# Nanobody replacements against a Parvularcula phosphatase

The target was a TIGR01244 family phosphatase from Parvularcula, and the binder was a nanobody (VHH).

Target sequence: MDRPLNGRITVAGQISPDQLPAIKASGHNVLVDSRPDQEVGDDLQSERMRIAAEAAGLTFHYIPMTPGQMPEPSAVADFLAALQGGKVFAYCGGGPRAIVLASFAAAQEGKPIEEILDDARSAGIDLSPARQQLIERGASEG

Starting nanobody: QVQLVESGGGLVQVGGSLRLSCVVSGSDFSNAEVGWYRQAPGKRREMVADIFLLNITNYAGSVKGRFTISRDNAKKTSYLQMNNVKPEDTGVYYCRLIAGGEYWGQGTQVTVSS

Computed backbone of the complex, before any changes:
């Protein structure tokens, strides 16, 4: 199930290569694969997803997120770079890691903490437990 | 070697409550992403709830406000508290763990009687 996070980012759990033409047709320019290759079988490896994404006309970024860990600053920087290519579709296993990564990217851009939390909430995730971490990474308090 | 065992399923009346448990062995549970999925007859398996770092939770829109996911790291157990259940909640509920790989339990049946 895919969910809009904001006007620039859609988030989802695991997708398959055959969904990529529809993702492109819906207006996305960039695919971000945040699911580490060790979590998936051969058909869903980042190289296979990259080939399928590029064939569908999507720019591809592999930005793996380890479960249970905060996004590394380099992963956030990579996500911000992916946003330069247009509207982003970001996925992981269940969707939460993609939302966390995108929210920390918004924090790095200095977006208001309440907007970050509200966007995540409308995508189905209560990020209030990470409020302090988001502020530490650059989210503004007003 | 990783094993997930669901329990707590059964019959429940519309509007009632049920608590599912998933006991995990053979993995580092504390750093895992733990989730609950369900599958109704003839439908794809769908996400119900996830819990991950800092106990941040994620819910399907159809269950938000009625179901609560939690975990007890000392017992390596995830719970799904199902309140105000509806007929559309009927299905097989699967525990899912992501901890260096993706693992699934065998499922527990929940049947909501009208």
């Amino acid at each position: 199930m895919d969910r809009p996070l904001n006007g620039r980012i859609t988030v989802a759990g695991q997708i398959s290569p055959d969904q990529l033409p529809a993702i492109k047709a819906s207006g996305h320019n960039v695919l971000v694969d945040s699911r580490p290759d060790q979590e998936v079988g051969d058909d869903l490896q980042s190289e296979r997803m990259r080939i399928a994404a590029e064939a569908a006309g999507l720019t591809f970024h592999y930005i793996p997120m380890t479960p249970g860990q905060m996004p590394e600053p380099s992963a956030v920087a990579d996500f911000l770079a992916a946003l330069q290519g247009g509207k982003v579709f970001a996925y992981c296993g269940g969707g939460p890691r993609a939302i966390v990564l995108a929210s920390f990217a918004a924090a790095q851009e200095g977006k208001p903490i309440e907007e970050i939390l509200d966007d995540a909430r409308s995508a189905g995730i209560d990020l209030s437990p990470a409020r302090q971490q988001l502020i530490e990474r650059g989210a503004s308090e007003g | 070697q990783v094993q997930l065992v669901e329990s707590g399923g059964g019959l429940v009346q519309v509007g009632g409550s049920l608590r599912l448990s998933c006991v995990v062995s053979g993995s580092d549970f504390s750093n895992a992403e733990v989730g609950w999925y369900r599958q109704a007859p003839g439908k794809r398996r769908e996400m119900v709830a996830d819990i991950f770092l800092l106990n941040i939770t994620n819910y399907a829109g159809s269950v938000k406000g009625r179901f609560t996911i939690s975990r007890d790291n000392a017992k390596k157990t995830s719970y799904l508290q199902m309140n105000n259940v509806k007929p559309e909640d009927t299905g097989v509920y699967y525990c899912r763990l992501i901890a260096g790989g993706e693992y699934w339990g065998q499922g527990t049946q929940v049947t909501v009687s009208s």

The site on the target combined helices and loops. It offered nonpolar side chains, including Pro67, Met70, Pro96, Val100, Ile125 and Pro129, alongside the charges of Arg35, Glu39 and Arg97. Numbering here runs sequentially along each chain and follows no antibody scheme.

All structures and binding outcomes below were computed, not measured. Each candidate was built on the best design so far, called the template, and compared with it.

## CDR3 and CDR2 side chains

The first candidate carried Ile98Trp in CDR3. The starting nanobody could not be placed reliably on the target, so Ile98 had no assignable contacts. Against the template, Ile98Trp likely lost on binding. Its placement was also uncertain, leaving no structural explanation, and isoleucine stayed.

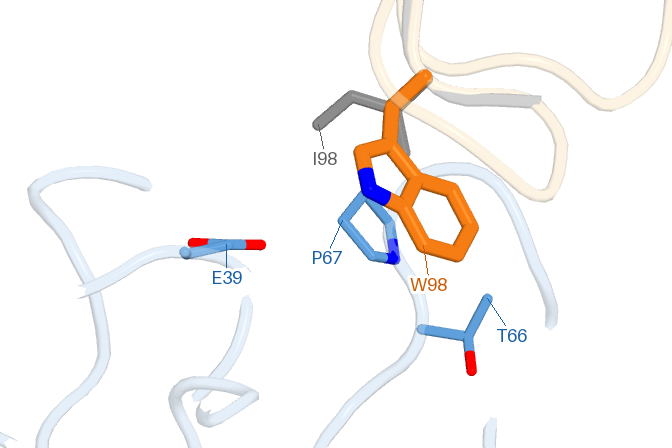
Ile98Trp, with the old binder overlaid on the new pose, the old side chain in gray, the new one in orange, and target Glu39, Thr66 and Pro67 in blue. Here and below, any dashes link polar atoms that lie close in one sampled model; only those that persist from model to model count as bonds in the text.

Phe52Asp exchanged a CDR2 aromatic ring, whose partners were likewise unknown, for a short acid. This binder was expected to bind less avidly than the template. No dependable pose emerged, so a cost from losing nonpolar surface or burying a charge remained conjecture. The replacement was dropped.

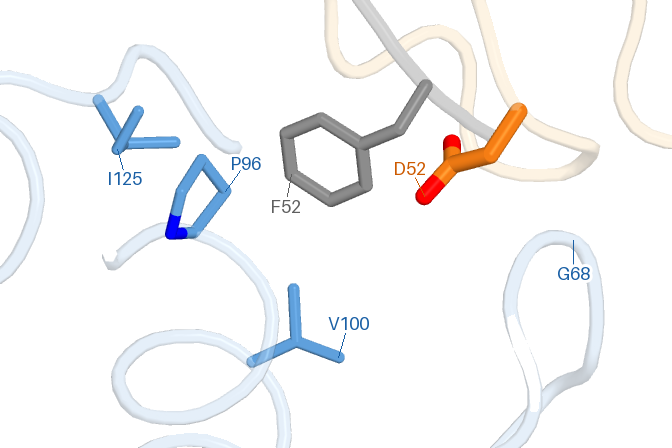
Phe52Asp, shown with target Gly68, Pro96, Val100 and Ile125.

Ile56Glu put an acid at another nonpolar CDR2 position with no established contacts. Predicted recognition of the target was poorer than in the template. The binding geometry again stayed unresolved and offered no reason, and the starting sequence was retained.

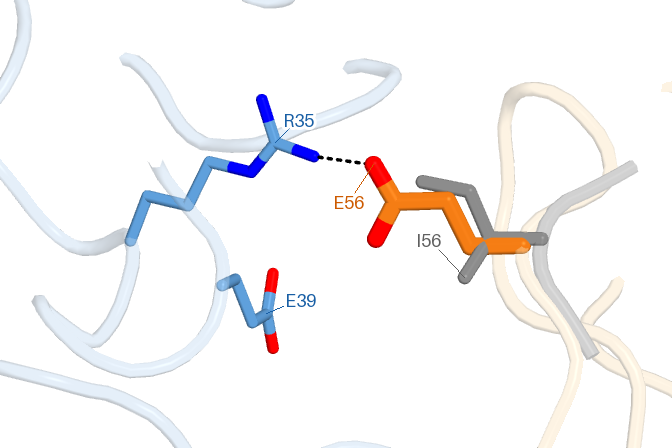
Ile56Glu, with the old binder overlaid on the new pose and target Arg35 and Glu39 drawn.

Leu53Phe+Asn58Ala enlarged one CDR2 side chain and trimmed another, neither of which had known partners. Computationally, this binder bound favorably compared with the template, and it took over that role. It also adopted a well-defined pose. Binder Phe53 lay against target Gly68, Gln69, Met70 and Val100, while binder Ala58 touched target Ile125. A flat ring can cover the backbone exposed at a glycine, and a methyl group plausibly suited an isoleucine neighbor better than a polar amide did. Neither replacement was tried alone, so the credit belonged to the pair.

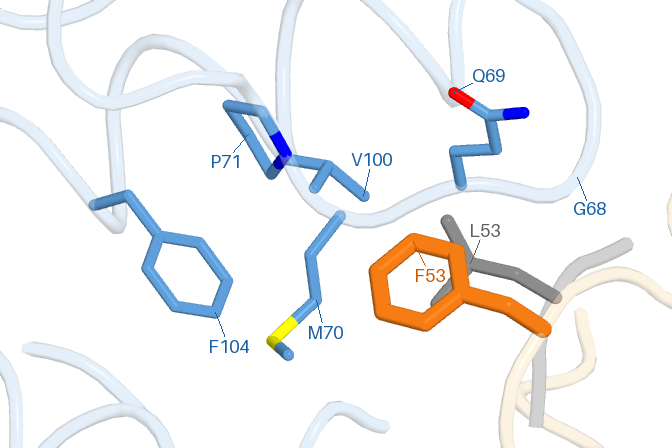
Leu53Phe, shown with target Gly68, Gln69, Met70, Pro71, Val100 and Phe104.

## Around the target's prolines

Leu54Met altered a CDR2 residue that rested on target Pro129, Ala130 and Gln133. Against the template, it likely tied on binding. Met54 kept only the Gln133 contact, which suggested that touching the other two residues was dispensable for a side chain of this reach. Leucine stayed.

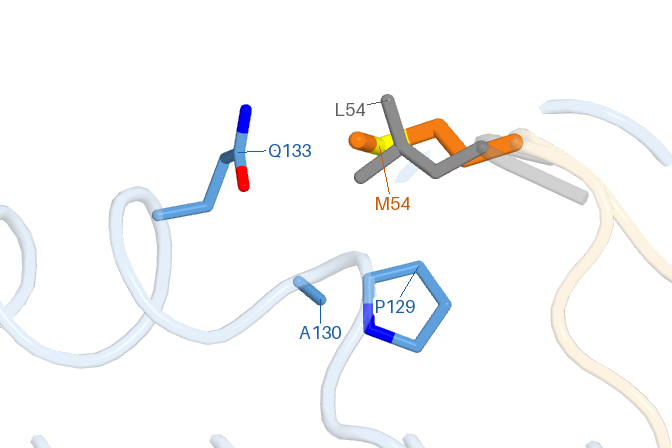
Leu54Met, shown with target Pro129, Ala130 and Gln133.

Ile98Tyr returned to CDR3, where the isoleucine now lay against target Glu39 and Pro67. The binder was expected to bind about as avidly as the template. Tyr98 kept both partners. Elsewhere, binder Glu33 gained contact with target Pro67 but lost its salt bridge to target Arg97, and binder Arg96 came close to that same positive side chain. These shifts may have offset one another, and the template was unchanged.

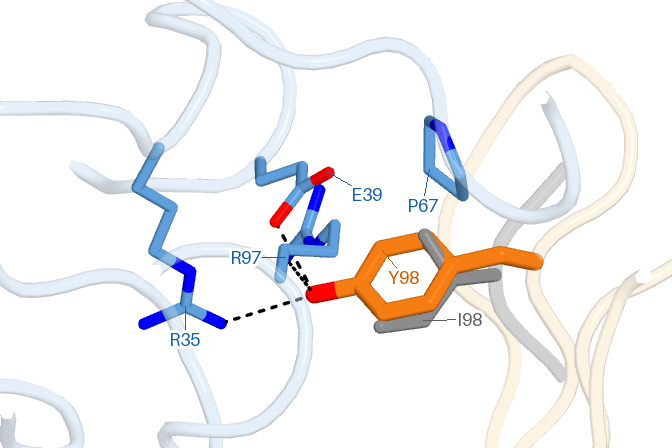
Ile98Tyr, shown with target Arg35, Glu39, Pro67 and Arg97.

Phe52Met replaced a ring that sat on target Pro96, Val100 and Ile125. Modelled recognition improved over the template, and Met52 was carried forward. Methionine touched the same residues, so the identity of its partners did not explain the gain. Its flexible chain may have followed this nonpolar surface more comfortably than a rigid ring. A preference for nonpolar groups here would also fit the earlier loss with aspartate.

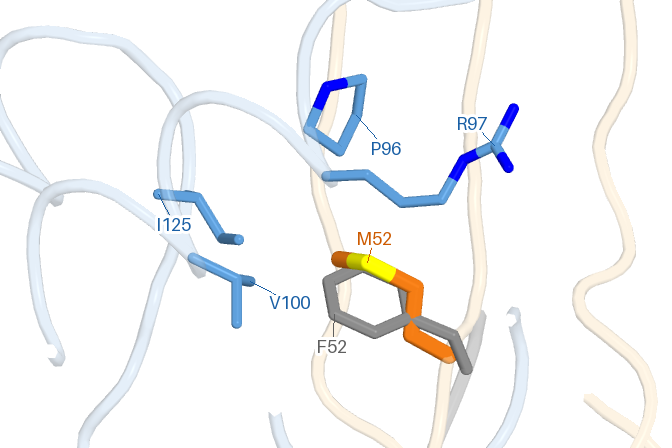
Phe52Met, shown with target Pro96, Arg97, Val100 and Ile125.

## CDR3 and the charged part of the site

Arg96Gln removed a positive charge from the binder that lay close to target Arg97. Computationally, the candidate bound favorably compared with the template and replaced it. Gln96 made no persistent contact with the target. The likely benefit was therefore relief of repulsion between the arginines, which would require no new interaction.

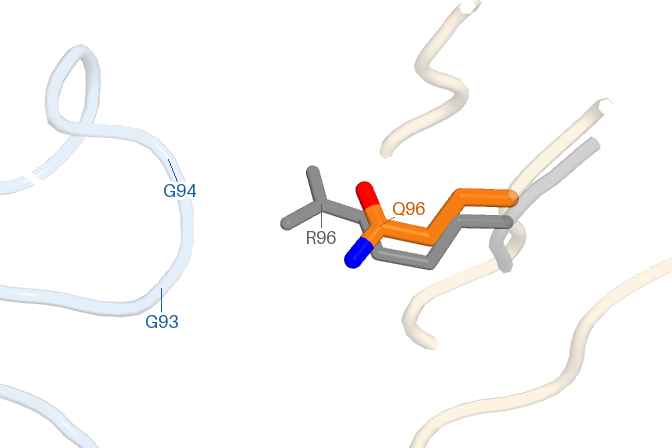
Arg96Gln, shown with target Gly93 and Gly94.

Ile98Leu moved the branch point of a side chain that, in this template, touched target Glu39, Pro67 and Arg97. Against the template, it likely won on binding by a wide margin, and it was kept. Leu98 held on to Glu39 and Pro67 but no longer met Arg97. Binder Lys64 gained a hydrogen bond to the backbone of target Arg121, and binder Glu102 settled against target Glu39, though neither contact was necessarily the cause. Branching farther from the backbone may simply have fitted this space better, without the bulk of the aromatic residues tried before.

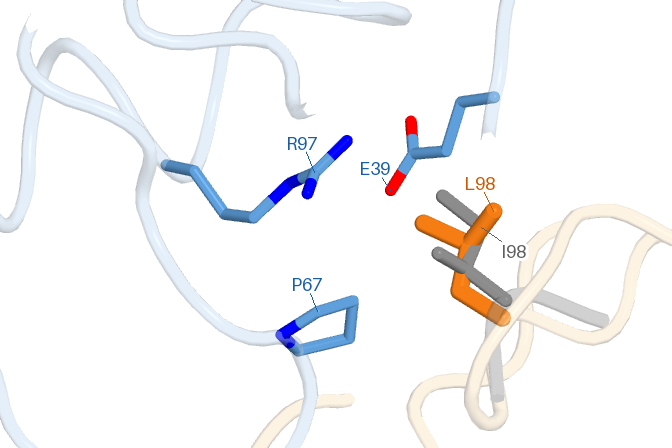
Ile98Leu, shown with target Glu39, Pro67 and Arg97.

Gly100Phe added a large ring where the binder only grazed target Gln38. This binder was expected to bind about as avidly as the template. Phe100 still just brushed Gln38, apparently finding little surface to cover, and glycine stayed.

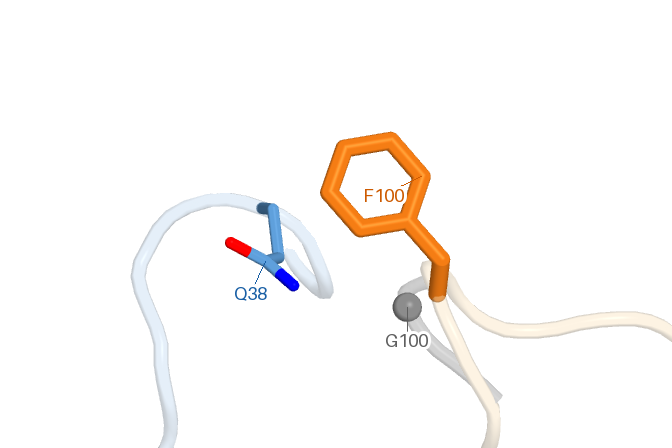
Gly100Phe, shown with target Gln38.

Leu98Ile+Glu102Asp restored isoleucine and shortened a CDR3 acid. Binder Leu98 had rested on target Glu39 and Pro67. Binder Glu102 had formed a salt bridge with target Arg35 while lying against the similarly charged Glu39. Predicted recognition was far poorer than in the template, and the pair was discarded.

Both new residues kept those partners, and Asp102 even eased the close approach of negative charges. Binder Met52 shifted from target Arg97 to Ile125. These contacts hardly explained so large a loss. Undoing Ile98Leu was the likely cause, given its large effect alone, while the contribution of Asp102 remained unknown.

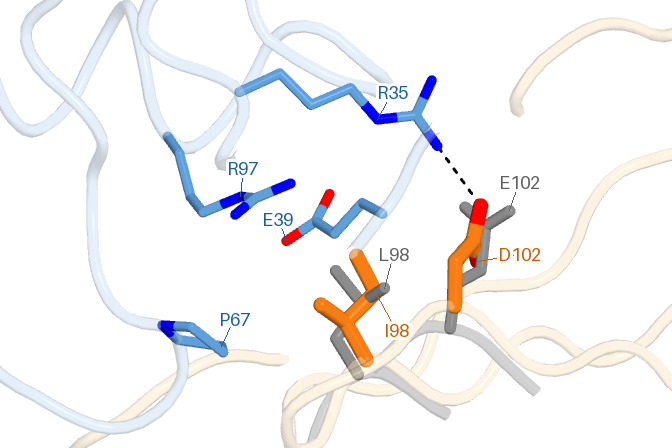
Leu98Ile+Glu102Asp, shown with target Arg35, Glu39, Pro67 and Arg97.

## CDR2 along target Gly124 to Gln133

Leu54Phe+Ala58Val enlarged two nonpolar binder residues. Leu54 had touched target Pro129, Ala130 and Gln133, and Ala58 had touched target Pro96 and Ile125. Computationally, this candidate bound very unfavorably compared with the template and was set aside. The local partners were unchanged, but binder Glu33 lost its packing and salt bridge with target Arg97, and binder Asp50 came away from target Pro96. Extra bulk may have nudged the nanobody out of position, although the two replacements could not be judged separately.

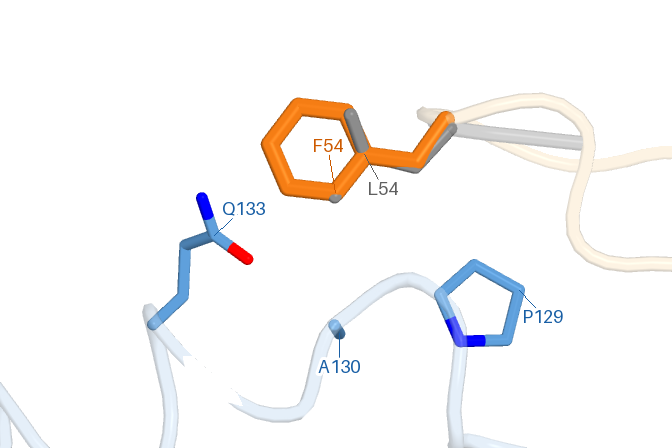
Leu54Phe, shown with target Pro129, Ala130 and Gln133.

Tyr59Phe removed the hydroxyl from a binder residue whose backbone formed a hydrogen bond with the backbone of target Gly124. Against the template, it likely tied on binding. Phe59 preserved that bond, which did not involve the hydroxyl. Tyrosine was retained.

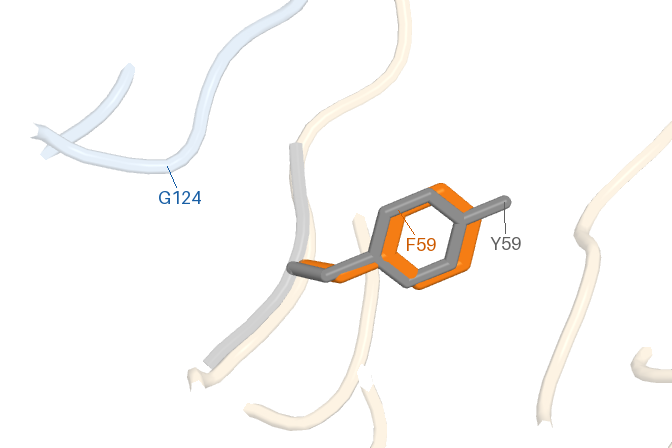
Tyr59Phe, shown with target Gly124.

Tyr59Ser removed the whole ring from the same residue, the backbone partner of target Gly124. The binder was expected to bind about as avidly as the template, which stayed in place. The main-chain bond survived again, suggesting that side-chain size mattered little here. Binder Lys64 lost its hydrogen bond to target Arg121, and binder Glu102 no longer leaned on target Glu39. Both contacts had arrived with Ile98Leu, so losing them without evident cost argued against their having driven that gain.

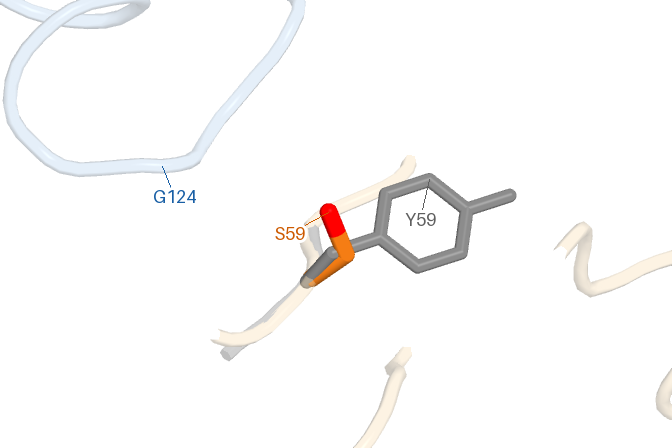
Tyr59Ser, shown with target Gly124.

Leu54Val shortened the side chain that spanned target Pro129, Ala130 and Gln133. Modelled recognition was poorer than in the template, and leucine stayed. Val54 kept Pro129 and Ala130 but fell short of Gln133. Binder Ile56 moved from target Pro129 to Ala130, and binder Met52 from target Arg97 to Ile125. Since methionine had reached Gln133 and tied, insufficient length was a plausible explanation.

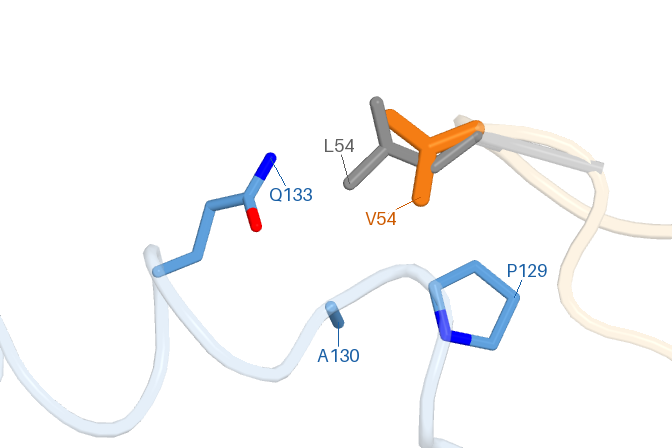
Leu54Val, shown with target Pro129, Ala130 and Gln133.

## The whole interface

The best design was Phe52Met+Leu53Phe+Asn58Ala+Arg96Gln+Ile98Leu. Its predicted binding was far better than that of the starting nanobody, and its interface was modelled with confidence.

Final nanobody: QVQLVESGGGLVQVGGSLRLSCVVSGSDFSNAEVGWYRQAPGKRREMVADIMFLNITAYAGSVKGRFTISRDNAKKTSYLQMNNVKPEDTGVYYCQLLAGGEYWGQGTQVTVSS

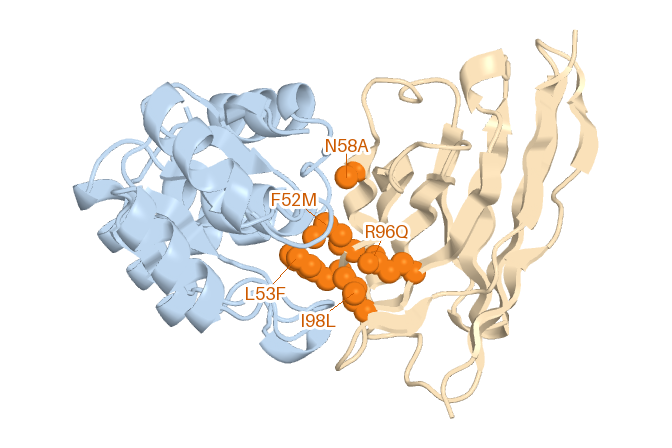
The final complex, with the target in pale blue, the binder in pale orange and the side chains that differ from the start as orange spheres.

The predictions favored a largely nonpolar CDR2 face. This meant flexible Met52 on target Pro96, Arg97 and Val100, and a side chain at 54 long enough to reach target Gln133. Aromatic Phe53 on the target's Gly68 to Met70 loop and small Ala58 beside target Ile125 were favored as a pair. In CDR3, the strongest preference was for leucine at 98, against target Glu39 and Pro67, and neutral glutamine was preferred to arginine at 96.

Around this core, binder Glu33 and Glu102 formed salt bridges with target Arg97 and Arg35, respectively, while binder Met47, Asp50 and Ile56 added packing. Binder Thr57 and Tyr59 paired through their backbones with target Asp126 and Gly124. Binder positions 59 and 100 tolerated the replacements tried but gained nothing from them.

On the binder, the predictions argued against a positive charge near target Arg97, valine at 54, and enlarging 54 and 58 together. Acids at 52 or 56 and tryptophan at 98 were also disfavored, although these were tried only before the nanobody had a reliable pose.